The target was a phage tail assembly protein from Brevundimonas.

Target sequence: MSDTELQSGDDEAPAFERGVDDNGRAWVKVPLQRPLQRADNKYDHVIVRAPLGSDYQGTSLSAIHQADYNALCVVIPRITEPVIHKQDLQRMPSDDLAMISGEVVAFLYTRAQRRQLGLTE

Starting antibody Fv, with heavy chain (HC) and light chain (LC) each numbered sequentially: VH: QVQLVQSGAEVKKPGASVKVSCKASGYTFTDYFIGWFRQAPGQGLEWIGDILLGLDIENYNEIFKGKATMTADTSTNTAYMELSSLRSEDTAVYYCSRHWFFRPPDYWGQGTLVTVSS VL: DIQMTQRPDSLSASVGDRVTMSCKSSQSLYSSFLRVYLLTWYQQKPGQPPKLLIYWASRRASGVPDRFSGSGSGTDFTFTISSLQPEDIATYYCQNYNIGSVTFGQGTKVEIK

Predicted complex (target, then binder):
């Protein structure tokens, strides 16, 4: 499901709804090809939030940048709503994994996050 | 429909510079990488680098660092690739493309022939 | 960087033939998180840009005819045209992708006998 009507045609280009909350924390709404099932609810999307410094604890920025399995399995549950647990990731289609992990890696490169982490040009 | 339209062919002398443009339409320009490639006559494709302007990401193939410079203008949805200190070996068709993380380029510009000769 | 080697360099076949070509990488292209191989096949006709056919080793891109397929694992990949058509005359390239690094094979040229 596309959440925003762009001027583009019917292509598969991702056009995800994005925003910044009141505390300046970026988020992106990622549509899922396979809905996430939780008890009485199905979720056809997840919200991915920009990781805070504490969300990386137990892993490293280099590992996230390389899409390391263990690193992403640590960080993704901490920054998704609804929470995507490790066992959800193990069953998730590769298309959904790629979209979610692409957004996680993209957050390492946000201008504000690069400055906060000491990563400058 | 996604479209990437490149500037026209260029003829340059050794030592000069060339700047190739790639105008994007049909999608949100700042949401995707623009990649740059070249293909010398009769040869395969060579990756120059890519840029994601909305996130200030630039990746260069090591052999093009210091020779290629990628920029973009969000007011015109146009990406640029400039090659400096041109040599005859830089004669090639230059392509722009669009991609995202973990996905290969899905749309390509029509190509720009750059000929470097005395 | 990862080296990509294609075979054969060229081939000739008749319309309707099954055509097969290979691509070998110097390292595994597997992504354990994504559970796919990061291997792509492009078609390029003379004077045209590359056209995406197959990504993640075996997934057809949107609008690509089902006569085109890809398979393989580890470092060894195969691209197949199940029934060659006249419009399939082109050079075919395999490509790998890593963040910040993109490498192509040297290409396999397909001609009609």
């Amino acid at each position: 499901m596309s959440d925003t009507e762009l001027q583009s045609g019917d292509d598969e280009a991702p056009a995800f709804e994005r925003g910044v909350d009141d505390n300046g924390r970026a988020w992106v709404k990622v549509p899922l090809q396979r809905p996430l099932q939780r008890a009485d609810n199905k979720y056809d999307h997840v919200i991915v939030r920009a990781p805070l410094g504490s969300d990386y604890q137990g892993t490293s920025l280099s590992a996230i940048h390389q899409a390391d399995y263990n690193a992403l399995c640590v960080v993704i549950p901490r920054i998704t709503e609804p929470v995507i647990h490790k066992q959800d990731l193990q069953r998730m289609p590769s298309d959904d994994l790629a979209m979610i992990s692409g957004e996680v890696v993209a957050f390492l490169y946000t201008r504000a996050q690069r400055r906060q982490l000491g990563l400058t040009e | 429909q996604v479209q990437l339209v490149q500037s026209g062919a260029e003829v340059k002398k050794p030592g000069a510079s060339v700047k190739v443009s790639c105008k994007a339409s049909g999608y949100t320009f700042t949401d995707y990488f623009i990649g740059w490639f070249r293909q010398a006559p009769g040869q395969g494709l060579e990756w120059i680098g890519d840029i994601l302007l909305g996130l200030d990401i630039e990746n260069y193939n090591e052999i093009f660092k210091g020779k290629a410079t990628m920029t973009a203008d969000t007011s015109t949805n146009t990406a640029y690739m400039e090659l400096s200190s041109l040599r005859s070996e830089d004669t090639a068709v230059y392509y722009c493309s669009r991609h995202w993380f973990f996905r290969p380029p899905d749309y390509w510009g029509q190509g720009t022939l750059v000929t470097v000769s005395s | 960087d990862i080296q990509m080697t294609q075979r054969p360099d060229s081939l000739s076949a008749s319309v309707g033939d099954r055509v097969t070509m290979s691509c070998k990488s110097s390292q595994s292209l597997y992504s354990s998180f994504l559970r796919v191989y990061l291997l792509t096949w492009y078609q390029q006709k003379p004077g045209q840009p590359p056209k995406l056919l197959i990504y993640w080793a075996s997934r057809r891109a949107s609008g690509v005819p089902d006569r085109f397929s890809g398979s393989g694992s580890g470092t060894d990949f195969t691209f197949t045209i199940s029934s060659l058509q006249p419009e399939d005359i082109a050079t075919y390239y395999c490509q790998n992708y890593n963040i910040g690094s993109v490498t192509f094979g040297q290409g396999t040229k397909v001609e009609i006998k």

All structures and binding effects described here were predicted by computation, and none was measured.

## Step 1: HC R98Y

HC Arg98, at the base of CDR-H3, only grazed target Ala13. Swapping it for tyrosine sharply reduced predicted binding, and the variant had no reliable docked arrangement. So marginal a contact hardly explains the loss. Arginine here often braces CDR-H3, so the swap may have unsettled the loop.

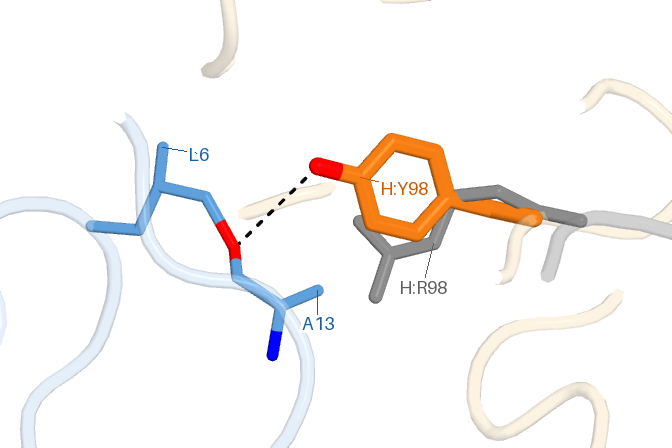
HC R98Y near target Leu6 and Ala13, with the old side chain gray, the new one orange and target residues blue. The close-ups each come from a single predicted structure, whose polar contacts are dashed; some don't hold up in repeat predictions, and the text doesn't count them.

## Step 2: HC E58Y

HC Glu58 in CDR-H2 had no persistent contact with the target. With tyrosine there, predicted binding was essentially unchanged. The ring found no partner either, although the pose shifted and HC Phe101 picked up target Tyr109. The parent sequence, meaning the best design so far, remained the starting Fv.

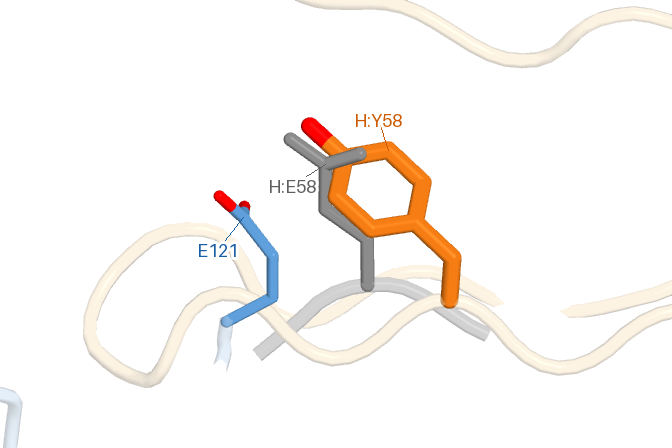
HC E58Y with target Glu121.

## Step 3: LC L34K

LC Leu34 in CDR-L1 lay against target Leu97 and Ala98, while its backbone hydrogen-bonded to target Ser94. Lysine in its place greatly reduced predicted binding, leaving no trustworthy pose. The likely problem was a charged amine pushed onto a nonpolar helical surface, where it would shed water with little compensation.

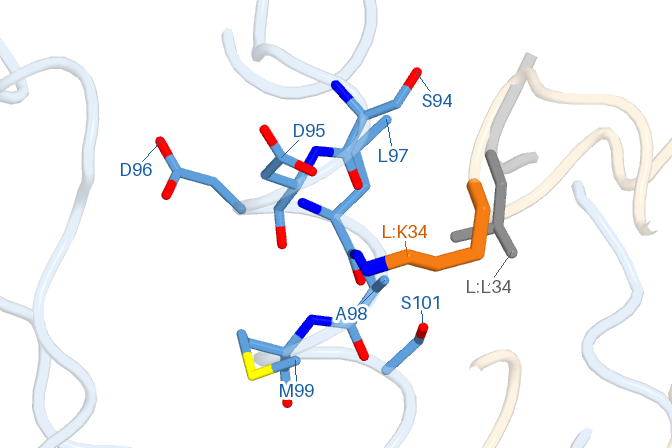
LC L34K, laid onto the parent's pose, with target Ser94 through Met99 and Ser101.

## Step 4: HC Y32L

HC Tyr32 in CDR-H1 rested on target Ala13, a loop residue. Predicted binding came out about unchanged with leucine, and the swap was not kept. Leucine reached the same alanine, suggesting that this small nonpolar contact needed neither a ring nor a hydroxyl.

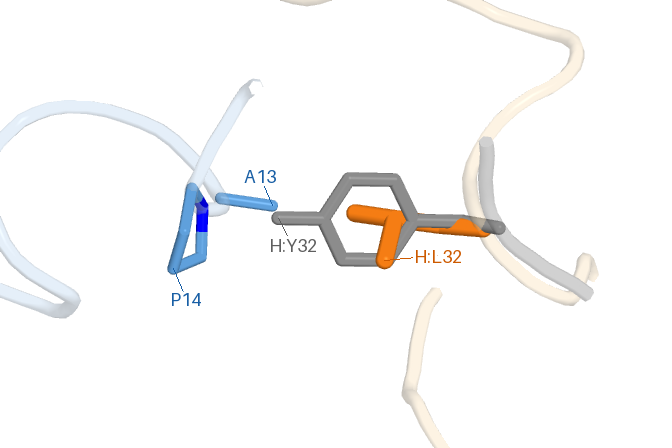
HC Y32L beside target Ala13 and Pro14.

## Step 5: HC W100V + F102V

In CDR-H3, HC Trp100 leaned on target Glu103, and HC Phe102 covered target Ala67, Ser101 and Gly102. Changing both to valine reduced predicted binding. The complex could not be placed with confidence. Short, branched valines probably could not span the distance the rings had covered, though the effects of the two swaps could not be separated.

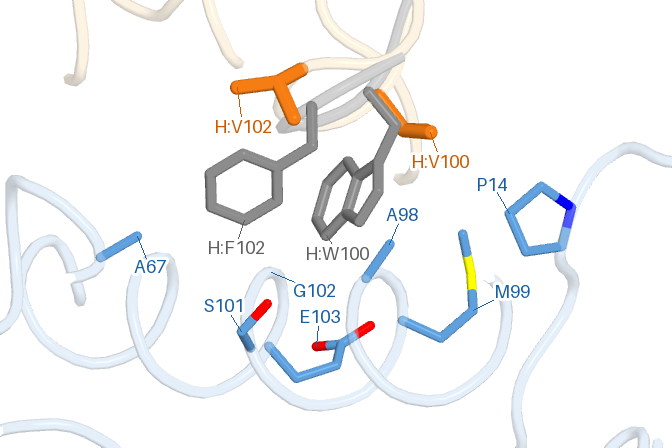
HC W100V + F102V, laid onto the parent's pose, with target residues including Ala67, Ser101, Gly102 and Glu103.

## Step 6: HC D56G

HC Asp56 in CDR-H2 sat at the very edge of contact with target Arg111 and Arg114. Removing its side chain left predicted binding effectively unchanged, so the parent sequence stood. Glycine just brushed target Gln113. Despite the opposite charges, the aspartate's proximity to those arginines had apparently been worth little.

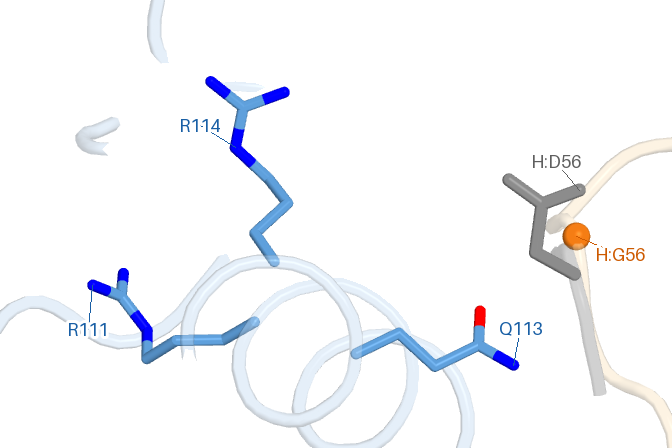
HC D56G near target Arg111, Gln113 and Arg114.

## Step 7: LC I99Y

LC Ile99 in CDR-L3 touched target His65 and Val105. Tyrosine gave roughly unchanged predicted binding and was not carried forward. It kept His65, gave up Val105, and both packed against and hydrogen-bonded to target Tyr109. This looked like an even trade, in which a new hydrogen bond brought no net gain.

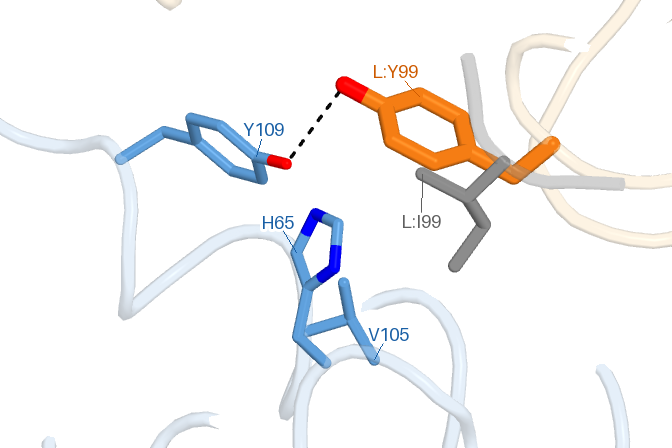
LC I99Y with target His65, Val105 and Tyr109.

## Step 8: HC I57L

HC Ile57 in CDR-H2 lay against the ring of target Tyr109. Its isomer leucine improved predicted binding, and the swap entered the parent sequence. The partner was still Tyr109, so the contacts alone did not explain the gain. Leucine branches one carbon farther from the backbone, which may have suited the ring or the loop better.

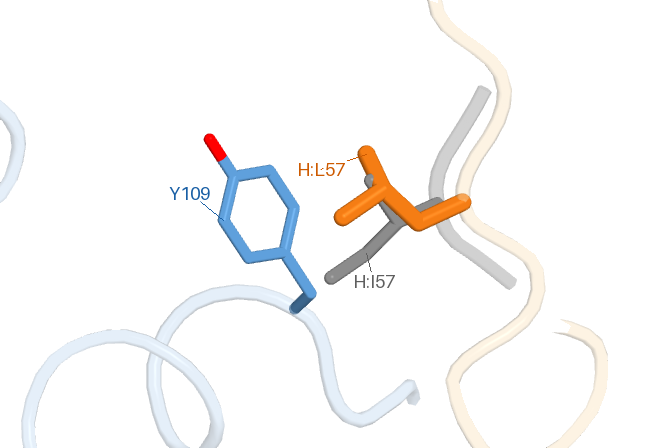
HC I57L against target Tyr109.

## Step 9: LC F33V

LC Phe33 in CDR-L1 occupied a largely hydrophobic pocket formed by target Tyr69, Leu72, Ile76, Leu89, Leu97 and Ser101. Predicted binding was severely reduced by valine, and no dependable pose emerged. Valine is also nonpolar, so the likely shortfall was size: it could not fill the space between these helical residues.

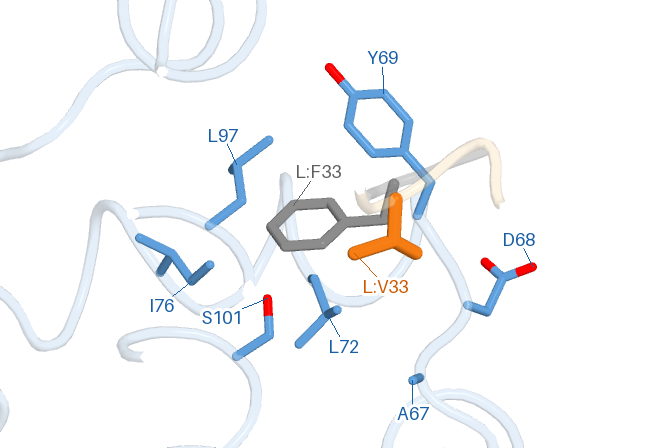
LC F33V with target residues including Tyr69, Leu72, Ile76 and Leu97.

## Step 10: LC L34A

This swap trimmed LC Leu34, the neighbor of target Ser94, Leu97 and Ala98, to alanine. Predicted binding was heavily reduced, with no credible docking. Alanine carries no charge and could in principle keep the backbone hydrogen bond. Together with the lysine result, this suggested that leucine's nonpolar bulk was itself needed.

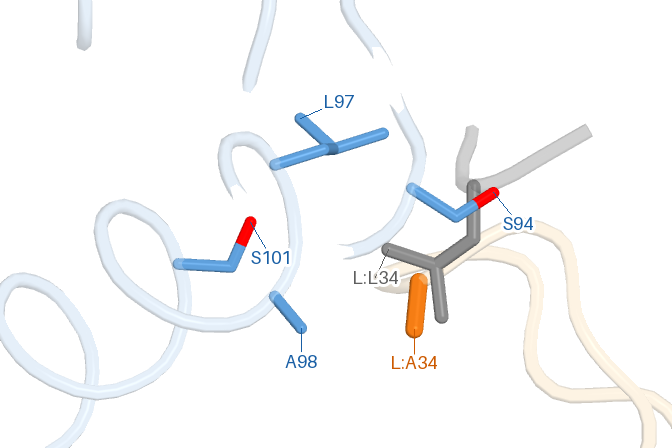
LC L34A with target Ser94, Leu97, Ala98 and Ser101.

## Step 11: LC Y55S

LC Tyr55, a framework residue just before CDR-L2, did not consistently reach the target. Serine left predicted binding nearly unchanged and was not adopted. It made no lasting contact either, so this ring seemed dispensable for the interface.

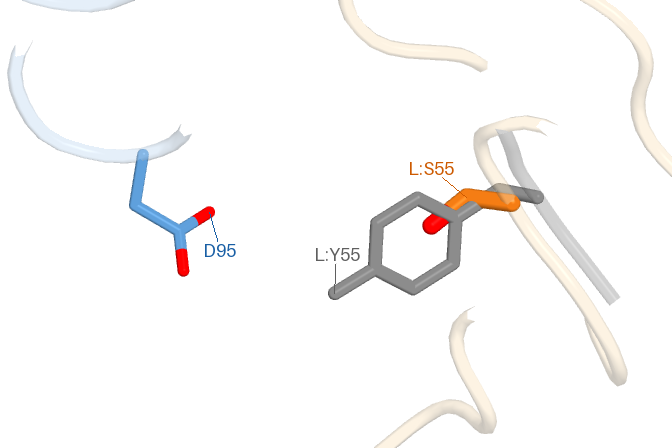
LC Y55S with target Asp95.

## Step 12: LC S62Q

LC Ser62 in CDR-L2 had no regular partner on the target. The outcome with glutamine was practically unchanged predicted binding, and the parent sequence kept serine. The longer side chain merely skimmed target Glu5, in a loop near the N terminus, where a probably water-exposed touch would add little.

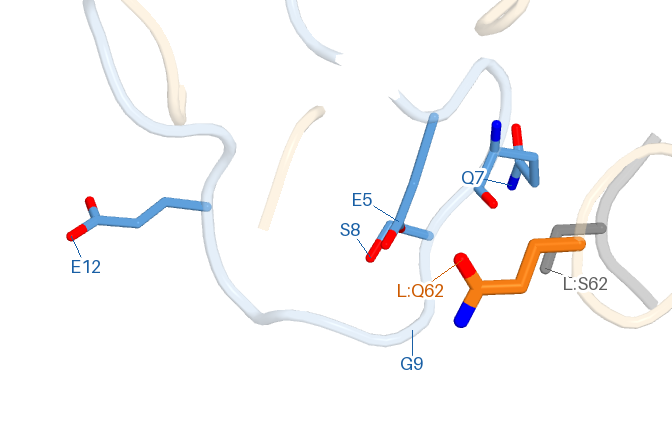
LC S62Q near target Glu5, Gln7, Ser8, Gly9 and Glu12.

## Step 13: LC S31N + Y37N

Neither LC Ser31 nor LC Tyr37, both in CDR-L1, was in sustained contact with the target. Asparagine at both positions improved predicted binding, and the pair joined the parent sequence.

LC Asn31 lightly touched target Gln66 and Ala67, while LC Asn37 stayed clear. Between them, LC Phe33 added target Cys73 to its pocket contacts. The loop may have seated its phenylalanine better, but neither swap was tried alone, so the credit belonged to the pair.

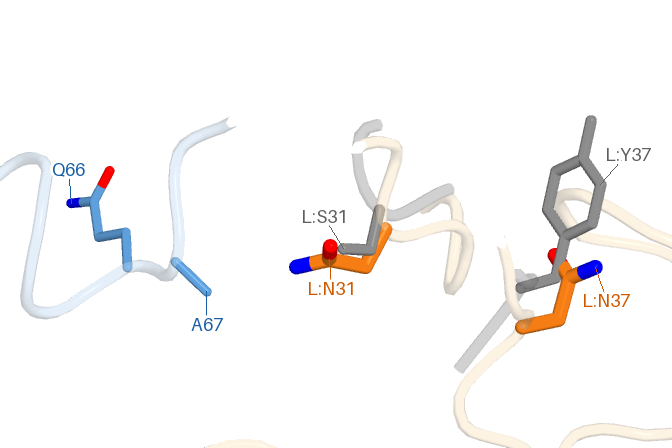
LC S31N + Y37N with target Gln66 and Ala67.

## Step 14: HC W100Y

In the parent sequence as it now stood, HC Trp100 rested against target Ala106. Tyrosine improved predicted binding and was carried forward.

The new ring nestled against target Phe16, Met99 and Gly102, with hydrogen bonds to the Met99 backbone and to Glu103. In CDR-H2, HC Leu55 gained target Thr110, and HC Asp56 formed a backbone-to-backbone hydrogen bond with target Tyr109. The slimmer ring probably fitted closer to the helix, where glycine leaves room, while offering a hydroxyl to nearby polar groups.

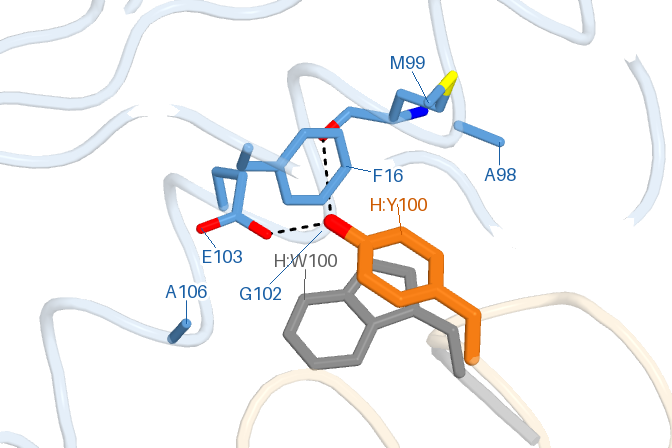
HC W100Y with target residues including Phe16, Met99, Gly102 and Glu103.

## Step 15: HC Y32L

This swap returned on the updated parent sequence, where HC Tyr32 only skirted target Ala13 and Pro14. Once more predicted binding was about unchanged, and tyrosine stayed. Leucine settled on Pro14. HC Tyr100 gained a hydrogen bond to the backbone of target Glu103, while HC Phe102 lost target Ala98, small adjustments that may have offset each other.

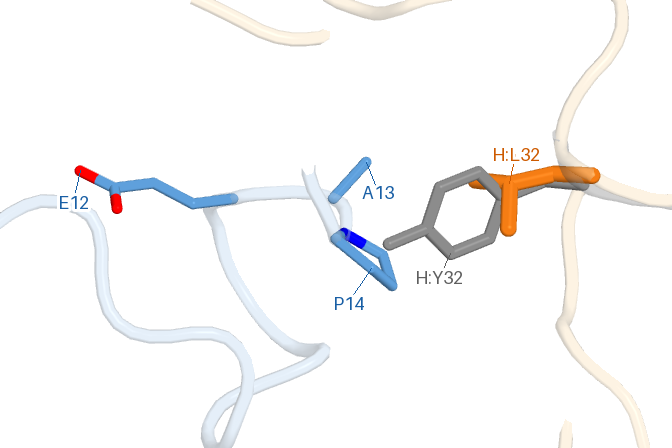
HC Y32L beside target Glu12, Ala13 and Pro14.

## Step 16: HC D56N + LC F33V

HC Asp56 held its backbone hydrogen bond to target Tyr109, and LC Phe33 sat among target Tyr69, Leu72, Cys73, Ile76, Leu89 and Leu97. Swapping them to asparagine and valine, respectively, left predicted binding greatly reduced.

HC Asn56 lost the bond and only glanced off target Gln113. LC Val33 touched target Ala67, Asp68, Tyr69 and Leu72, but no longer reached Cys73, Ile76, Leu89 or Leu97. Other contacts went too: HC Phe102 with target Gly102, LC Ile99 with target His65, and a hydrogen bond that LC Asn31 by then made to the target Ala67 backbone. Given step 9, the underfilled pocket could plausibly account for the loss, leaving the role of D56N uncertain.

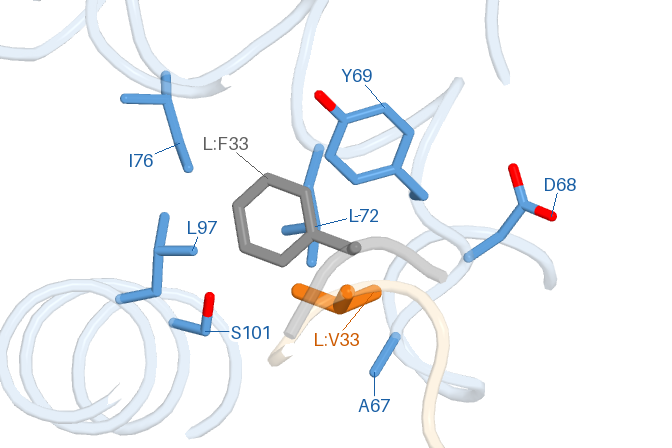
LC F33V with target residues including Ala67, Asp68, Tyr69 and Leu72.

## Step 17: LC F33W

Here LC Phe33, in the same hydrophobic pocket, was enlarged to tryptophan. Predicted binding was reduced, though less drastically than with valine, and the parent sequence was retained.

The indole kept most of the pocket contacts, lost target Cys73, and touched and hydrogen-bonded to target Ser101. Meanwhile HC Phe102 came away from target Gly102, and LC Asn31 lost its bond to the target Ala67 backbone. The larger ring probably displaced its neighbors at a cost the new bond did not repay. With valine apparently too small, phenylalanine looked the closest fit.

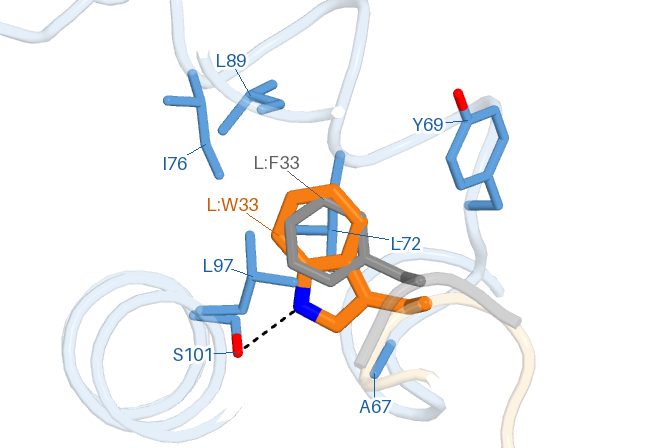
LC F33W with target residues including Tyr69, Leu72, Ile76, Leu97 and Ser101.

## The resulting design

The best design carried HC I57L + W100Y and LC S31N + Y37N. Its predicted binding was greatly improved over the start, and its interface was modelled with confidence.

Final sequence: VH: QVQLVQSGAEVKKPGASVKVSCKASGYTFTDYFIGWFRQAPGQGLEWIGDILLGLDLENYNEIFKGKATMTADTSTNTAYMELSSLRSEDTAVYYCSRHYFFRPPDYWGQGTLVTVSS VL: DIQMTQRPDSLSASVGDRVTMSCKSSQSLYNSFLRVNLLTWYQQKPGQPPKLLIYWASRRASGVPDRFSGSGSGTDFTFTISSLQPEDIATYYCQNYNIGSVTFGQGTKVEIK

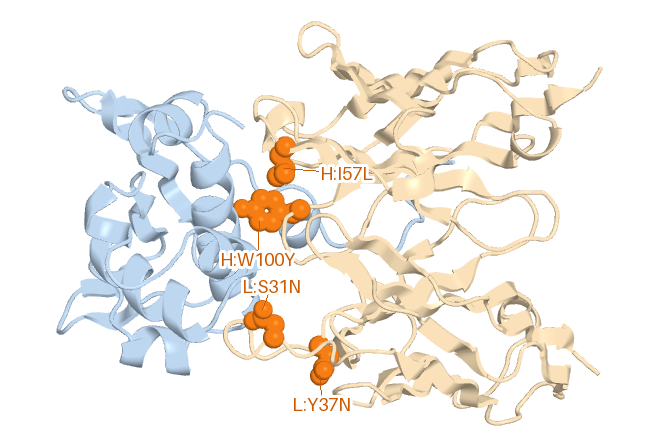
The whole final complex, with the target pale blue, the antibody pale orange and the side chains that differ from the start as orange spheres.

The predictions favored a binder that fits nonpolar side chains closely to this target's helices. In CDR-L1, that meant phenylalanine at LC 33, filling the pocket around target Leu72, Ile76, Leu89 and Leu97, and leucine at LC 34, over target Leu97 and Ala98. The asparagine pair at LC 31 and 37 was preferred alongside them. On the heavy chain, the models favored tyrosine at HC 100, combining packing with hydrogen bonds at target Met99 and Glu103, and leucine at HC 57, against target Tyr109. HC Phe101 and Phe102 covered the surface around target Gly102, although neither was varied alone.

Other contacts in the final model went untested, including salt bridges from HC Arg103 and LC Arg59 to target Asp95 and from HC Asp31 to target Arg18, and hydrogen bonds from LC Arg35 to the backbone of target Leu89 and Met92.

The predictions argued against shrinking or enlarging LC Phe33, putting a charge or a small residue at LC 34, cutting HC 100 and 102 down to valine together, and replacing HC Arg98 with tyrosine. The swaps tried at HC 32 and 58 and LC 55, 62 and 99 made little difference, and an added hydrogen bond appeared to help only when the surrounding packing also fitted.